A Minibinder for the Fimbrial Chaperone YadV

The target is the putative fimbrial chaperone YadV from Citrobacter freundii.

Target sequence: MFYRPSGLTDIASDAPKKLQWQLRNKNGQAVVHVINPTGYFVSFNSISAIVGGKKYNIKNSMIAPKSEFELSVAGLNGSPGKATIDYIAISDFGGPINGKVEI

Starting minibinder sequence: SKKYTFLVEIREEGGKYKLLLVSHGEDNQLLKVKRAIAKSKKEIKDAVREFARENGLSEKDNITVILEVIDKKGDAHVYEYTYKDFLKQ

The predicted pose of the binder on its target:
């Protein structure tokens, strides 16, 4: 077992902010594509898409290191032009990290 | 029976283990989050056992433990166990 200086734990705590988000259309259904390029799992407390001022809740997820997922946005059809993703992720310290991404 | 996943993130700092415990149910629905400090590997197991109890779970349940150990470079090393096998470590 090997232990770490505290400075490196601060870098690791930024994993939720390194996620890459895209809005896609799959057979008429809006989907959110999420890429986790980091070496850490990221757990979400909540994920929402905001389109045209309306909020669409997306099922919570856990994203493995070096992986990607698609999340269907129930109730959102067609090819939305713009969206905001609001998320609450669990930090390395167990507290919430709020994120907002314009896509 | 229902399937549960525990994510157990471990960082060793100052001679102690800082733990982040996260439980997910079916379809990775987040259930509980807990932080803990352990002084030994035995205390890590004790903390996970207590976390299971707090979730209303025991060795009788279908629990997968994902152990995420953060090394000195900040890289995660991931190990997967059934809950029963984890307790035997």
């Amino acid at each position: 077992m090997f232990y770490r200086p505290s400075g490196l734990t601060d870098i690791a705590s930024d994993a939720p902010k390194k996620l890459q988000w895209q809005l896609r259309n799959k057979n008429g259904q809006a989907v959110v594509h999420v890429i986790n390029p980091t070496g850490y799992f990221v757990s979400f407390n909540s994920i929402s898409a905001i389109v045209g001022g309306k909020k669409y809740n997306i099922k919570n997820s856990m994203i493995a290191p070096k992986s990607e997922f698609e999340l269907s946005v129930a109730g959102l059809n067609g090819s939305p032009g713009k969206a905001t993703i609001d998320y609450i992720a669990i930090s390395d310290f167990g507290g919430p990290i709020n994120g907002k991404v314009e896509i | 029976s229902k399937k549960y996943t525990f994510l157990v993130e471990i960082r060793e700092e100052g001679g102690k283990y800082k733990l982040l415990l996260v439980s997910h149910g079916e379809d990775n629905q987040l259930l509980k989050v807990k932080r803990a400090i352990a002084k030994s590997k035995k205390e890590i197991k004790d903390a996970v056992r207590e976390f299971a109890r707090e979730n209303g779970l025991s060795e009788k349940d279908n629990i997968t433990v994902i152990l995420e150990v953060i090394d000195k470079k900040g890289d995660a090393h991931v190990y997967e166990y059934t809950y029963k096998d984890f307790l035997k470590q």

The structures and binding outcomes described here all come from a computer model's predictions, not from laboratory measurements.

1. Problem: The first step puts proline in place of Lys72, a loop residue of the binder. Lys72 has no steady contact with the target in the starting design. Does losing a flexible, charged side chain here matter?

Solution: The substitution is predicted to leave binding about the same, so the starting design remains the running best. Pro72 makes no steady contact either. Elsewhere, the backbone of the binder's Leu30 gains a hydrogen bond to the target's Asn60, without a visible benefit. A likely reason for the flat result is that this position lies outside the working interface.

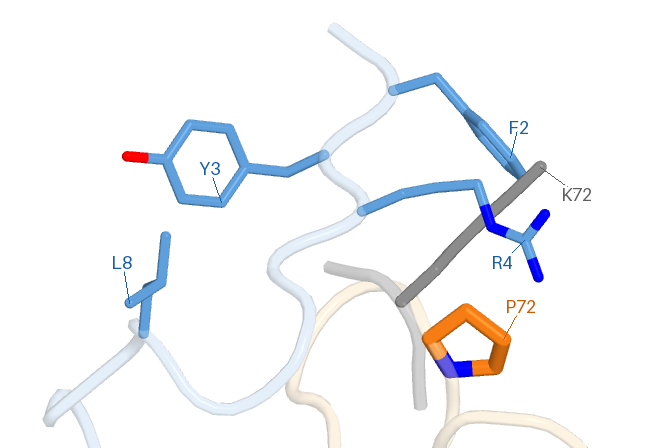
Proline in place of the binder's Lys72, with the old side chain in gray, the new one in orange and the target's Phe2, Tyr3, Arg4 and Leu8 in blue. Here and below, any dashes link polar atoms that lie close in one sampled model; the text goes by what most predictions agree on, which may be fewer bonds.

2. Problem: The same loop position now receives glutamate in place of Lys72, which turns a positive charge into a negative one. The lysine still has no steady partner on the target. Does the sign of the charge count here?

Solution: Apparently not: the design ranks about level with the running best, which stays unchanged. Glu72 only grazes the target's Leu8, a greasy residue that offers a charged group little. Both substitutions at this position fit the idea that the loop sits too far out to contribute much.

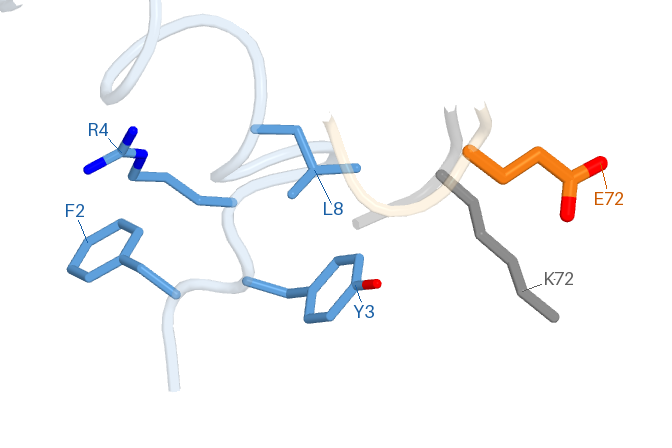
Glutamate in place of the binder's Lys72, near the target's Phe2, Tyr3, Arg4 and Leu8.

3. Problem: This step moves to strand 2 of the binder, with histidine in place of Leu20. In the running best, Leu20 rests against the target's Asp92. Can a polar ring take over from an aliphatic side chain?

Solution: The substitution is expected to hurt badly, and the running best is kept. The model no longer settles on a reliable placement for the complex, so there are no new contacts to interpret. One plausible reason is that histidine, being more polar and differently shaped, doesn't fill the space that leucine occupied.

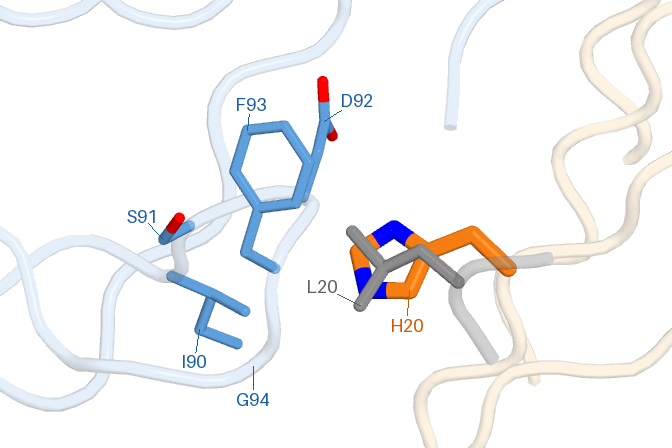
Histidine in place of the binder's Leu20, with the target's Ile90, Ser91, Asp92, Phe93 and Gly94.

4. Problem: Also on strand 2, phenylalanine goes in place of His24. The histidine hydrogen-bonds to the target's Ser43 and lies against its Met62. Would a fully hydrophobic ring, with Met62 beside it, do as well?

Solution: The modelled interaction gets much weaker, and the running best doesn't change. No trustworthy arrangement of the two chains emerges. Phenylalanine keeps an aromatic ring but cannot hydrogen-bond through its side chain, so the lost link to Ser43 probably contributes.

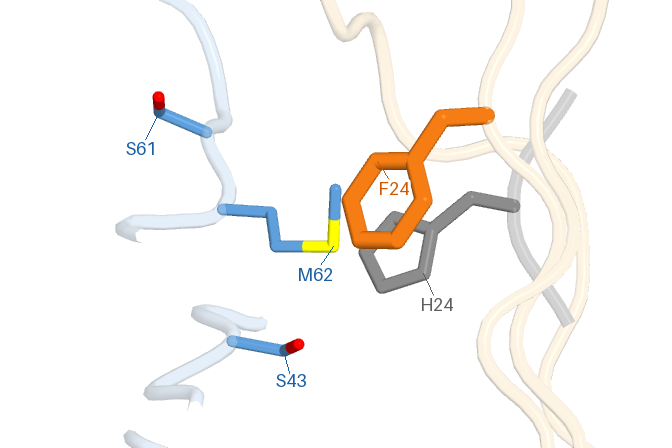
Phenylalanine in place of the binder's His24, with the target's Ser43, Ser61 and Met62.

5. Problem: On strand 1, glutamine is tried in place of Leu7. The leucine packs against two hydrophobic target residues, Phe41 and Met62. What happens when a polar side chain of moderate length faces them instead?

Solution: This is computed to be strongly unfavorable, and the running best stands. The predicted complex loses its definition, leaving no dependable contacts for Gln7. The likely reason is polarity: an amide group is a poor partner for an aromatic ring and a methionine side chain.

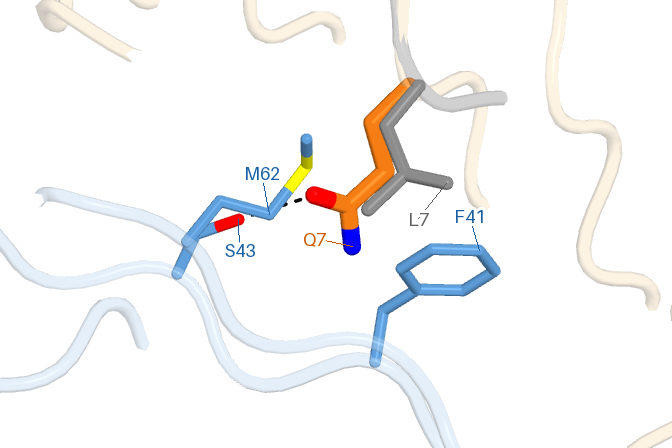
Glutamine in place of the binder's Leu7, with the target's Phe41, Ser43 and Met62.

6. Problem: Valine now goes in place of Ile66, on strand 4. The isoleucine packs on the target's Phe41. The substitution keeps the branched, hydrophobic character and removes a single methylene group. Is that small trim tolerated?

Solution: The design ranks worse, though the drop is smaller than for the most damaging substitutions so far. The running best is retained. The model gives no firm pose from which to read Val66's contacts. Reduced reach toward Phe41 is a reasonable explanation, but not one the model shows directly.

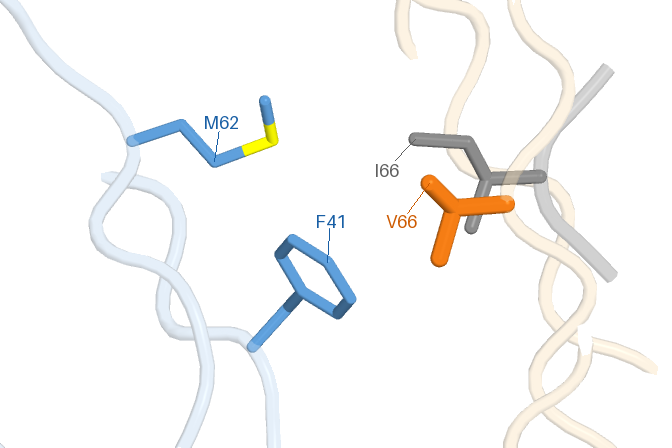
Valine in place of the binder's Ile66, with the target's Phe41 and Met62.

7. Problem: The next step returns to strand 2, with isoleucine in place of Leu20. Leucine touches the target's Asp92. Isoleucine has the same atoms, but branches closer to the backbone. Can shape alone make a difference?

Solution: It is predicted to improve binding, and this design becomes the running best. Ile20 still lies against Asp92 and now also reaches the target's Phe93 and Gly94. The added hydrophobic contact probably explains the gain. It also agrees with the poor result for histidine here: the position seems to suit an aliphatic side chain.

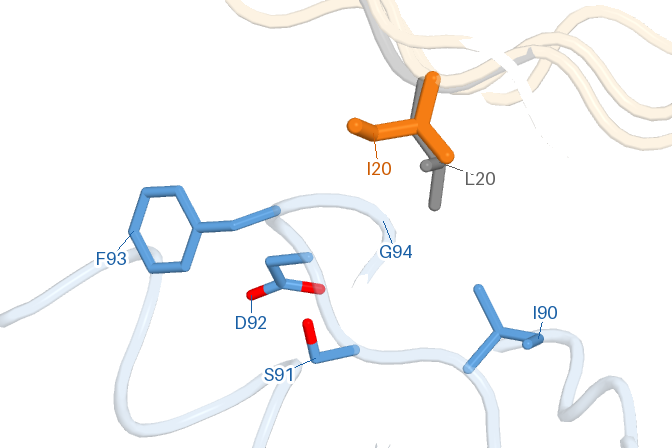
Isoleucine in place of the binder's Leu20, with the target's Ile90, Ser91, Asp92, Phe93 and Gly94.

8. Problem: With Ile20 in place, phenylalanine is tried in place of Leu7 on strand 1. In this running best, Leu7 packs on the target's Phe41. Would two aromatic rings meeting here be an advantage?

Solution: The substitution is predicted to impair binding severely, and the running best carries on without it. The chains no longer dock in a consistent way. Phenylalanine is hydrophobic, so polarity cannot be the problem this time. Its larger, flat ring may simply not fit the space that leucine fills.

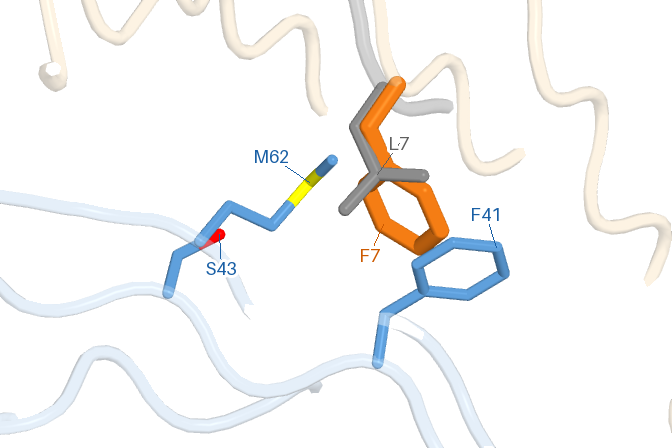
Phenylalanine in place of the binder's Leu7, with the target's Phe41, Ser43 and Met62.

9. Problem: On strand 4, phenylalanine goes in place of Glu68. The glutamate side chain hydrogen-bonds to the backbone of the target's Phe41 and also lies against that residue. Can hydrophobic contact alone replace this mixed role?

Solution: The design ranks far worse, so Glu68 stays in the running best. The model finds no convincing arrangement for the complex. Phe68 could in principle touch Phe41, but its side chain cannot form the hydrogen bond, and that loss is a likely part of the cost.

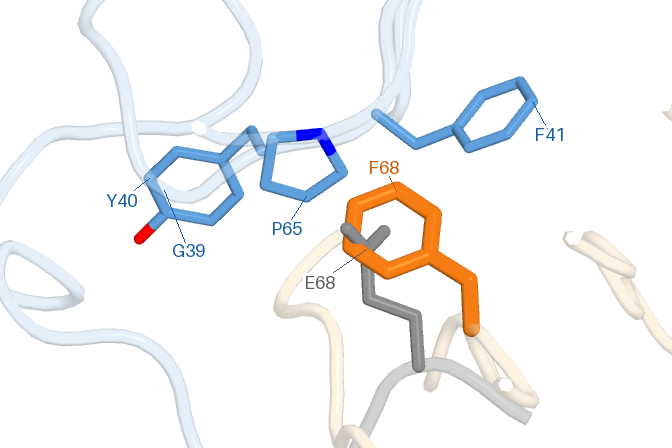
Phenylalanine in place of the binder's Glu68, with the target's Gly39, Tyr40, Phe41 and Pro65.

10. Problem: The same glutamate is tested again, now with arginine in place of Glu68. Arginine can hydrogen-bond, but it is longer and carries the opposite charge. Is any hydrogen-bonding side chain enough to serve the backbone of Phe41?

Solution: No, according to the model: the substitution is expected to hurt a great deal, and the running best is unchanged. Again there is no dependable pose. Since both replacements fail in the predictions, the position appears to depend on glutamate's own combination of size, charge and bonding ability.

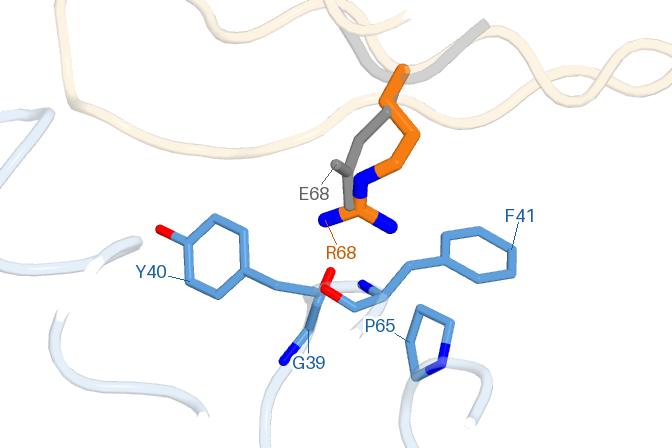
Arginine in place of the binder's Glu68, laid onto the earlier design's pose, with the target's Gly39, Tyr40, Phe41 and Pro65.

11. Problem: Lysine is placed where Arg11 stood, on strand 1. The arginine forms a salt bridge with the target's Asp92. Lysine keeps the positive charge with a different head group. Is the charge enough?

Solution: The change is computed to be neutral, and the running best keeps Arg11. Lys11 gives up the salt bridge and packs on the target's Phe93 instead. Nearby, the binder's Lys18 also comes to rest on Phe93, while Arg35 moves its hydrogen bond from the backbone of Phe93 to that of Ser91. These new contacts may offset the lost one.

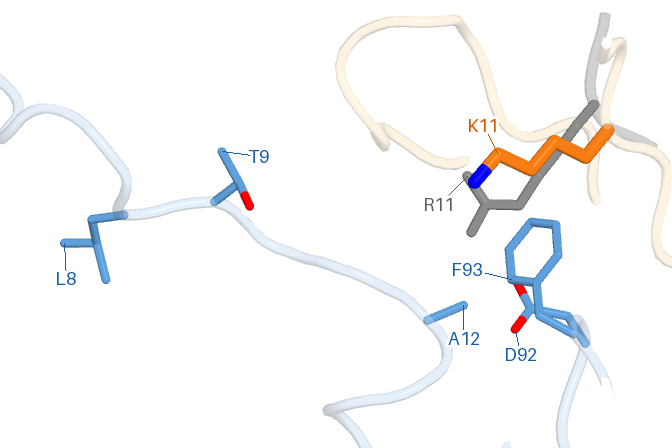
Lysine in place of the binder's Arg11, with the target's Leu8, Thr9, Ala12, Asp92 and Phe93.

12. Problem: Phenylalanine in place of His24 comes up again, this time in a design that carries Ile20. The histidine still hydrogen-bonds to the target's Ser43 and packs on Met62. Does the improved neighbor on strand 2 make the substitution acceptable?

Solution: It doesn't. The modelled interaction again gets much weaker, and His24 remains in the running best. As before, the complex has no well-defined pose. The repeat suggests that the lost hydrogen-bonding ability matters in both settings, and that Ile20 does not make up for it.

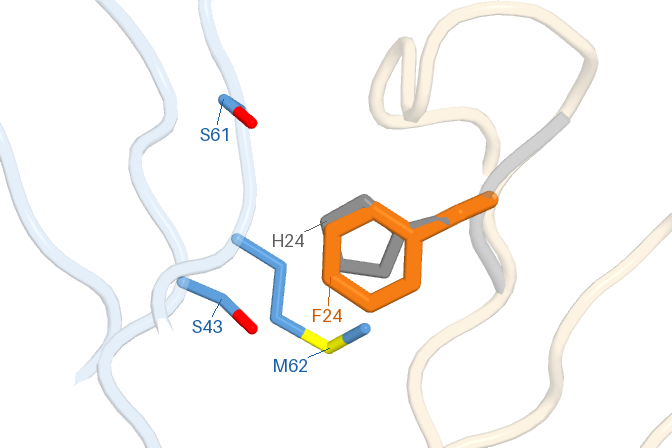
Phenylalanine in place of the binder's His24, laid onto the earlier design's pose, with the target's Ser43, Ser61 and Met62.

13. Problem: On strand 5, serine is introduced in place of Asp75. The aspartate makes only slight contact with the target's Tyr40. With so little at stake in the interface, is a small, uncharged replacement harmless?

Solution: Surprisingly, the design ranks far worse, and the running best keeps Asp75. The model offers no reliable pose to examine. The light touch on Tyr40 does not account for so large a drop, and the contacts give no other explanation.

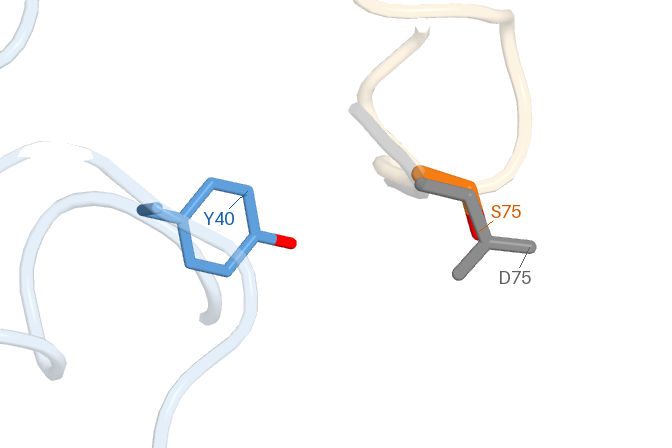
Serine in place of the binder's Asp75, laid onto the earlier design's pose, with the target's Tyr40.

14. Problem: This step puts arginine in place of Glu9 on strand 1. The glutamate sits close to the target's Asp92, so two negative charges face each other. What does reversing the binder's charge do?

Solution: It is predicted to improve binding by a large margin, and the design becomes the running best. Arg9 forms a salt bridge with Asp92, and its side chain hydrogen-bonds to the backbone of the target's Phe41. The binder's His24 also comes to pack on Ser43. Replacing a repulsion with an attraction is the most likely reason for the gain.

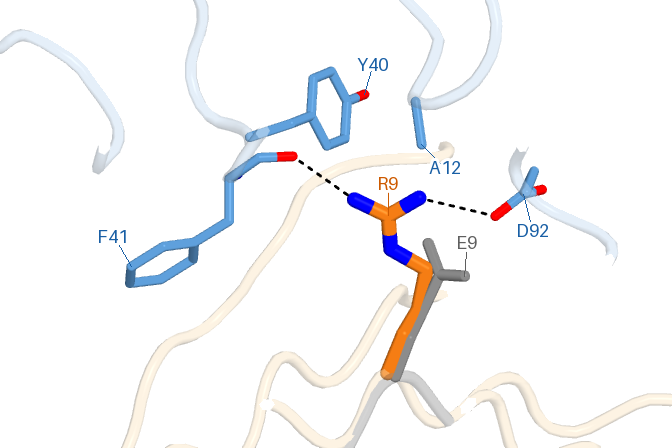
Arginine in place of the binder's Glu9, with the target's Ala12, Tyr40, Phe41 and Asp92.

15. Problem: Proline goes in place of Asp27, in the loop between strands 2 and 3. In this running best the aspartate only brushes the target's Lys59 and Asn60. Is it worth giving up a negative charge near a lysine for a rigid residue?

Solution: The model says yes: the design ranks better and becomes the running best. Pro27 itself has no steady contact with the target. The gains lie nearby, where His24 adds a hydrogen bond to Ser61 and Leu30 packs on Phe44. Proline's rigidity may steady the loop and so favor these contacts, though that is only an inference.

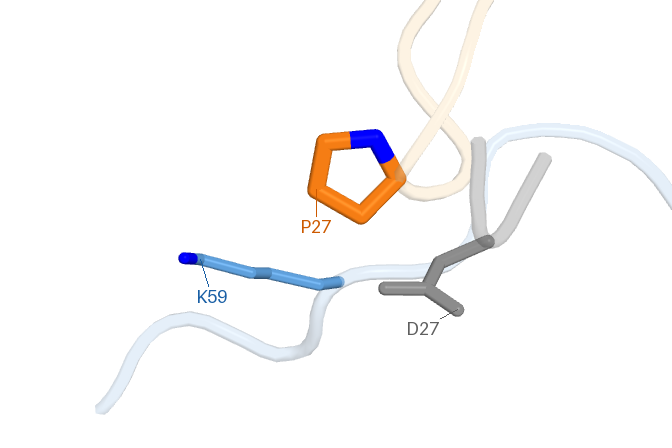
Proline in place of the binder's Asp27, with the target's Lys59.

16. Problem: Isoleucine is now tried in place of His24. In the running best, this histidine hydrogen-bonds to Ser43 and Ser61 of the target, including the backbone of Ser61, and packs on both serines and Met62. Can a compact aliphatic side chain do the same job?

Solution: The substitution is computed to be unfavorable, and the running best keeps His24. Ile24 still packs on Ser61 and Met62, and the binder's Asn28 gains a hydrogen bond to Ser61, but Leu30 loses its contact with Phe44. Like phenylalanine, isoleucine cannot hydrogen-bond through its side chain, which probably explains much of the loss.

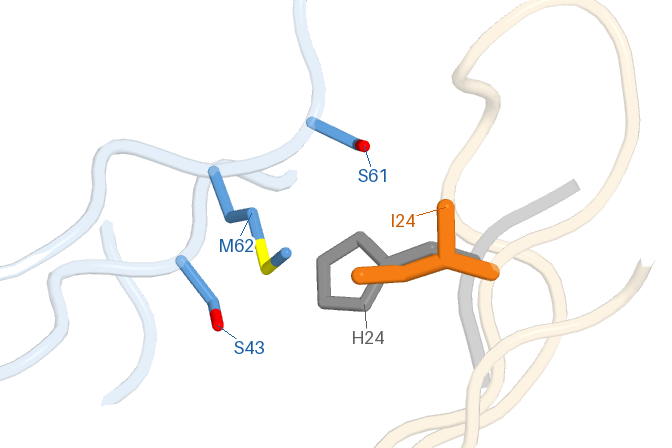
Isoleucine in place of the binder's His24, with the target's Ser43, Ser61 and Met62.

17. Problem: On strand 1, isoleucine takes the place of Leu7, which packs on the target's Phe41. The two side chains match in size and hydrophobicity and differ only in branching. Are they interchangeable here?

Solution: Not quite: the design ranks worse, and Leu7 stays in the running best. Ile7 still packs on Phe41. Thr5 gains contact with Met62 and Arg9 with Tyr40, while Val33 loses Gly94. The contact changes are mixed and don't clearly explain the drop, though side-chain shape may play a part.

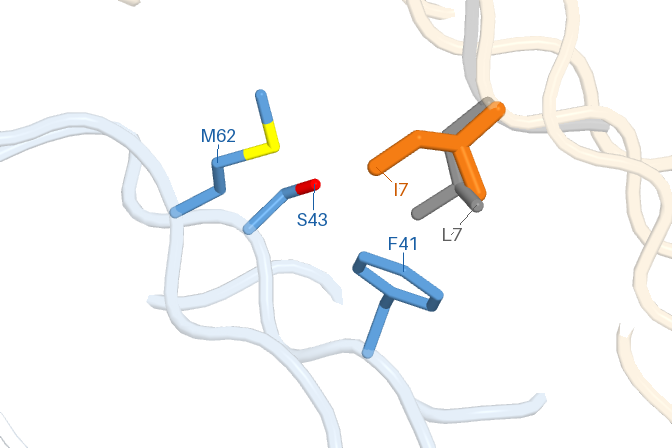
Isoleucine in place of the binder's Leu7, with the target's Phe41, Ser43 and Met62.

18. Problem: Threonine goes in place of Asp75 on strand 5, where the aspartate barely meets the target's Tyr40. Threonine is uncharged, like serine, but carries an extra methyl group. Does it behave the same way?

Solution: It is predicted to make no real difference, so the running best stays as it is. Thr75 has no steady contact with the target. Losing the negative charge therefore cannot, by itself, explain serine's poor showing, and the contacts don't reveal what does. The two substitutions were also tried in different versions of the design.

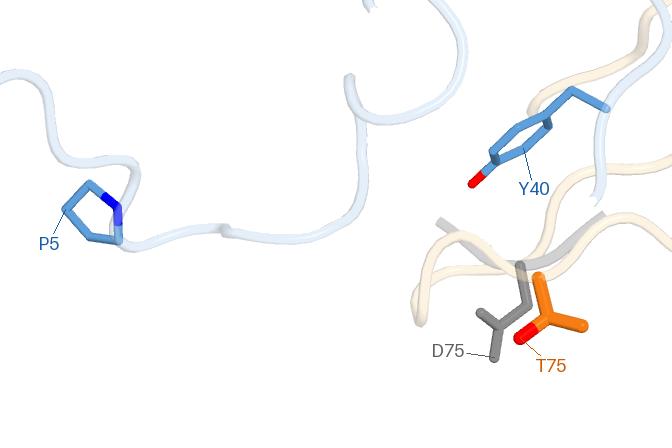
Threonine in place of the binder's Asp75, with the target's Pro5 and Tyr40.

The overall best is the design from step 15. It carries isoleucine in place of Leu20, arginine in place of Glu9 and proline in place of Asp27, and it ranks far better than the starting design.

Final minibinder sequence: SKKYTFLVRIREEGGKYKLILVSHGEPNQLLKVKRAIAKSKKEIKDAVREFARENGLSEKDNITVILEVIDKKGDAHVYEYTYKDFLKQ

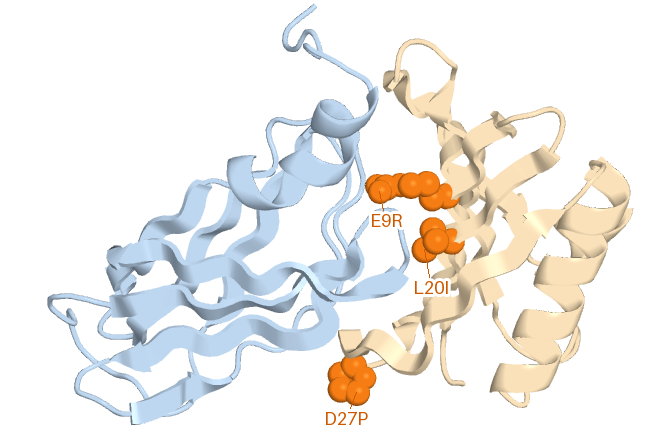
The whole final complex, with the target in pale blue, the binder in pale orange and the side chains that differ from the start as orange spheres.

What this target wants from a binder

Around Asp92, the predictions favor positive charge. Arginine at position 9 brings the largest gain, while position 11 accepts either arginine or lysine. A negative side chain facing Asp92 is best avoided.

Phe41 calls for closely fitted hydrophobic partners. Leucine at position 7 outranks glutamine, phenylalanine and isoleucine, and isoleucine at position 66 outranks valine. Glutamate at position 68 is favored beside them, where it bonds to Phe41's backbone; neither phenylalanine nor arginine replaces it.

Near Ser43, Ser61 and Met62, the predictions favor histidine at position 24, which can both hydrogen-bond and pack. Purely hydrophobic replacements do worse. At position 20, an aliphatic side chain is preferred, isoleucine above leucine, and histidine is to be avoided.

Residues with little contact need separate judgment. Proline at position 27 is favored without touching the target steadily, and position 72 tolerates both changes tried. Position 75 remains unexplained: threonine is tolerated and serine is not, so a weak contact is no guarantee that a residue can be changed freely.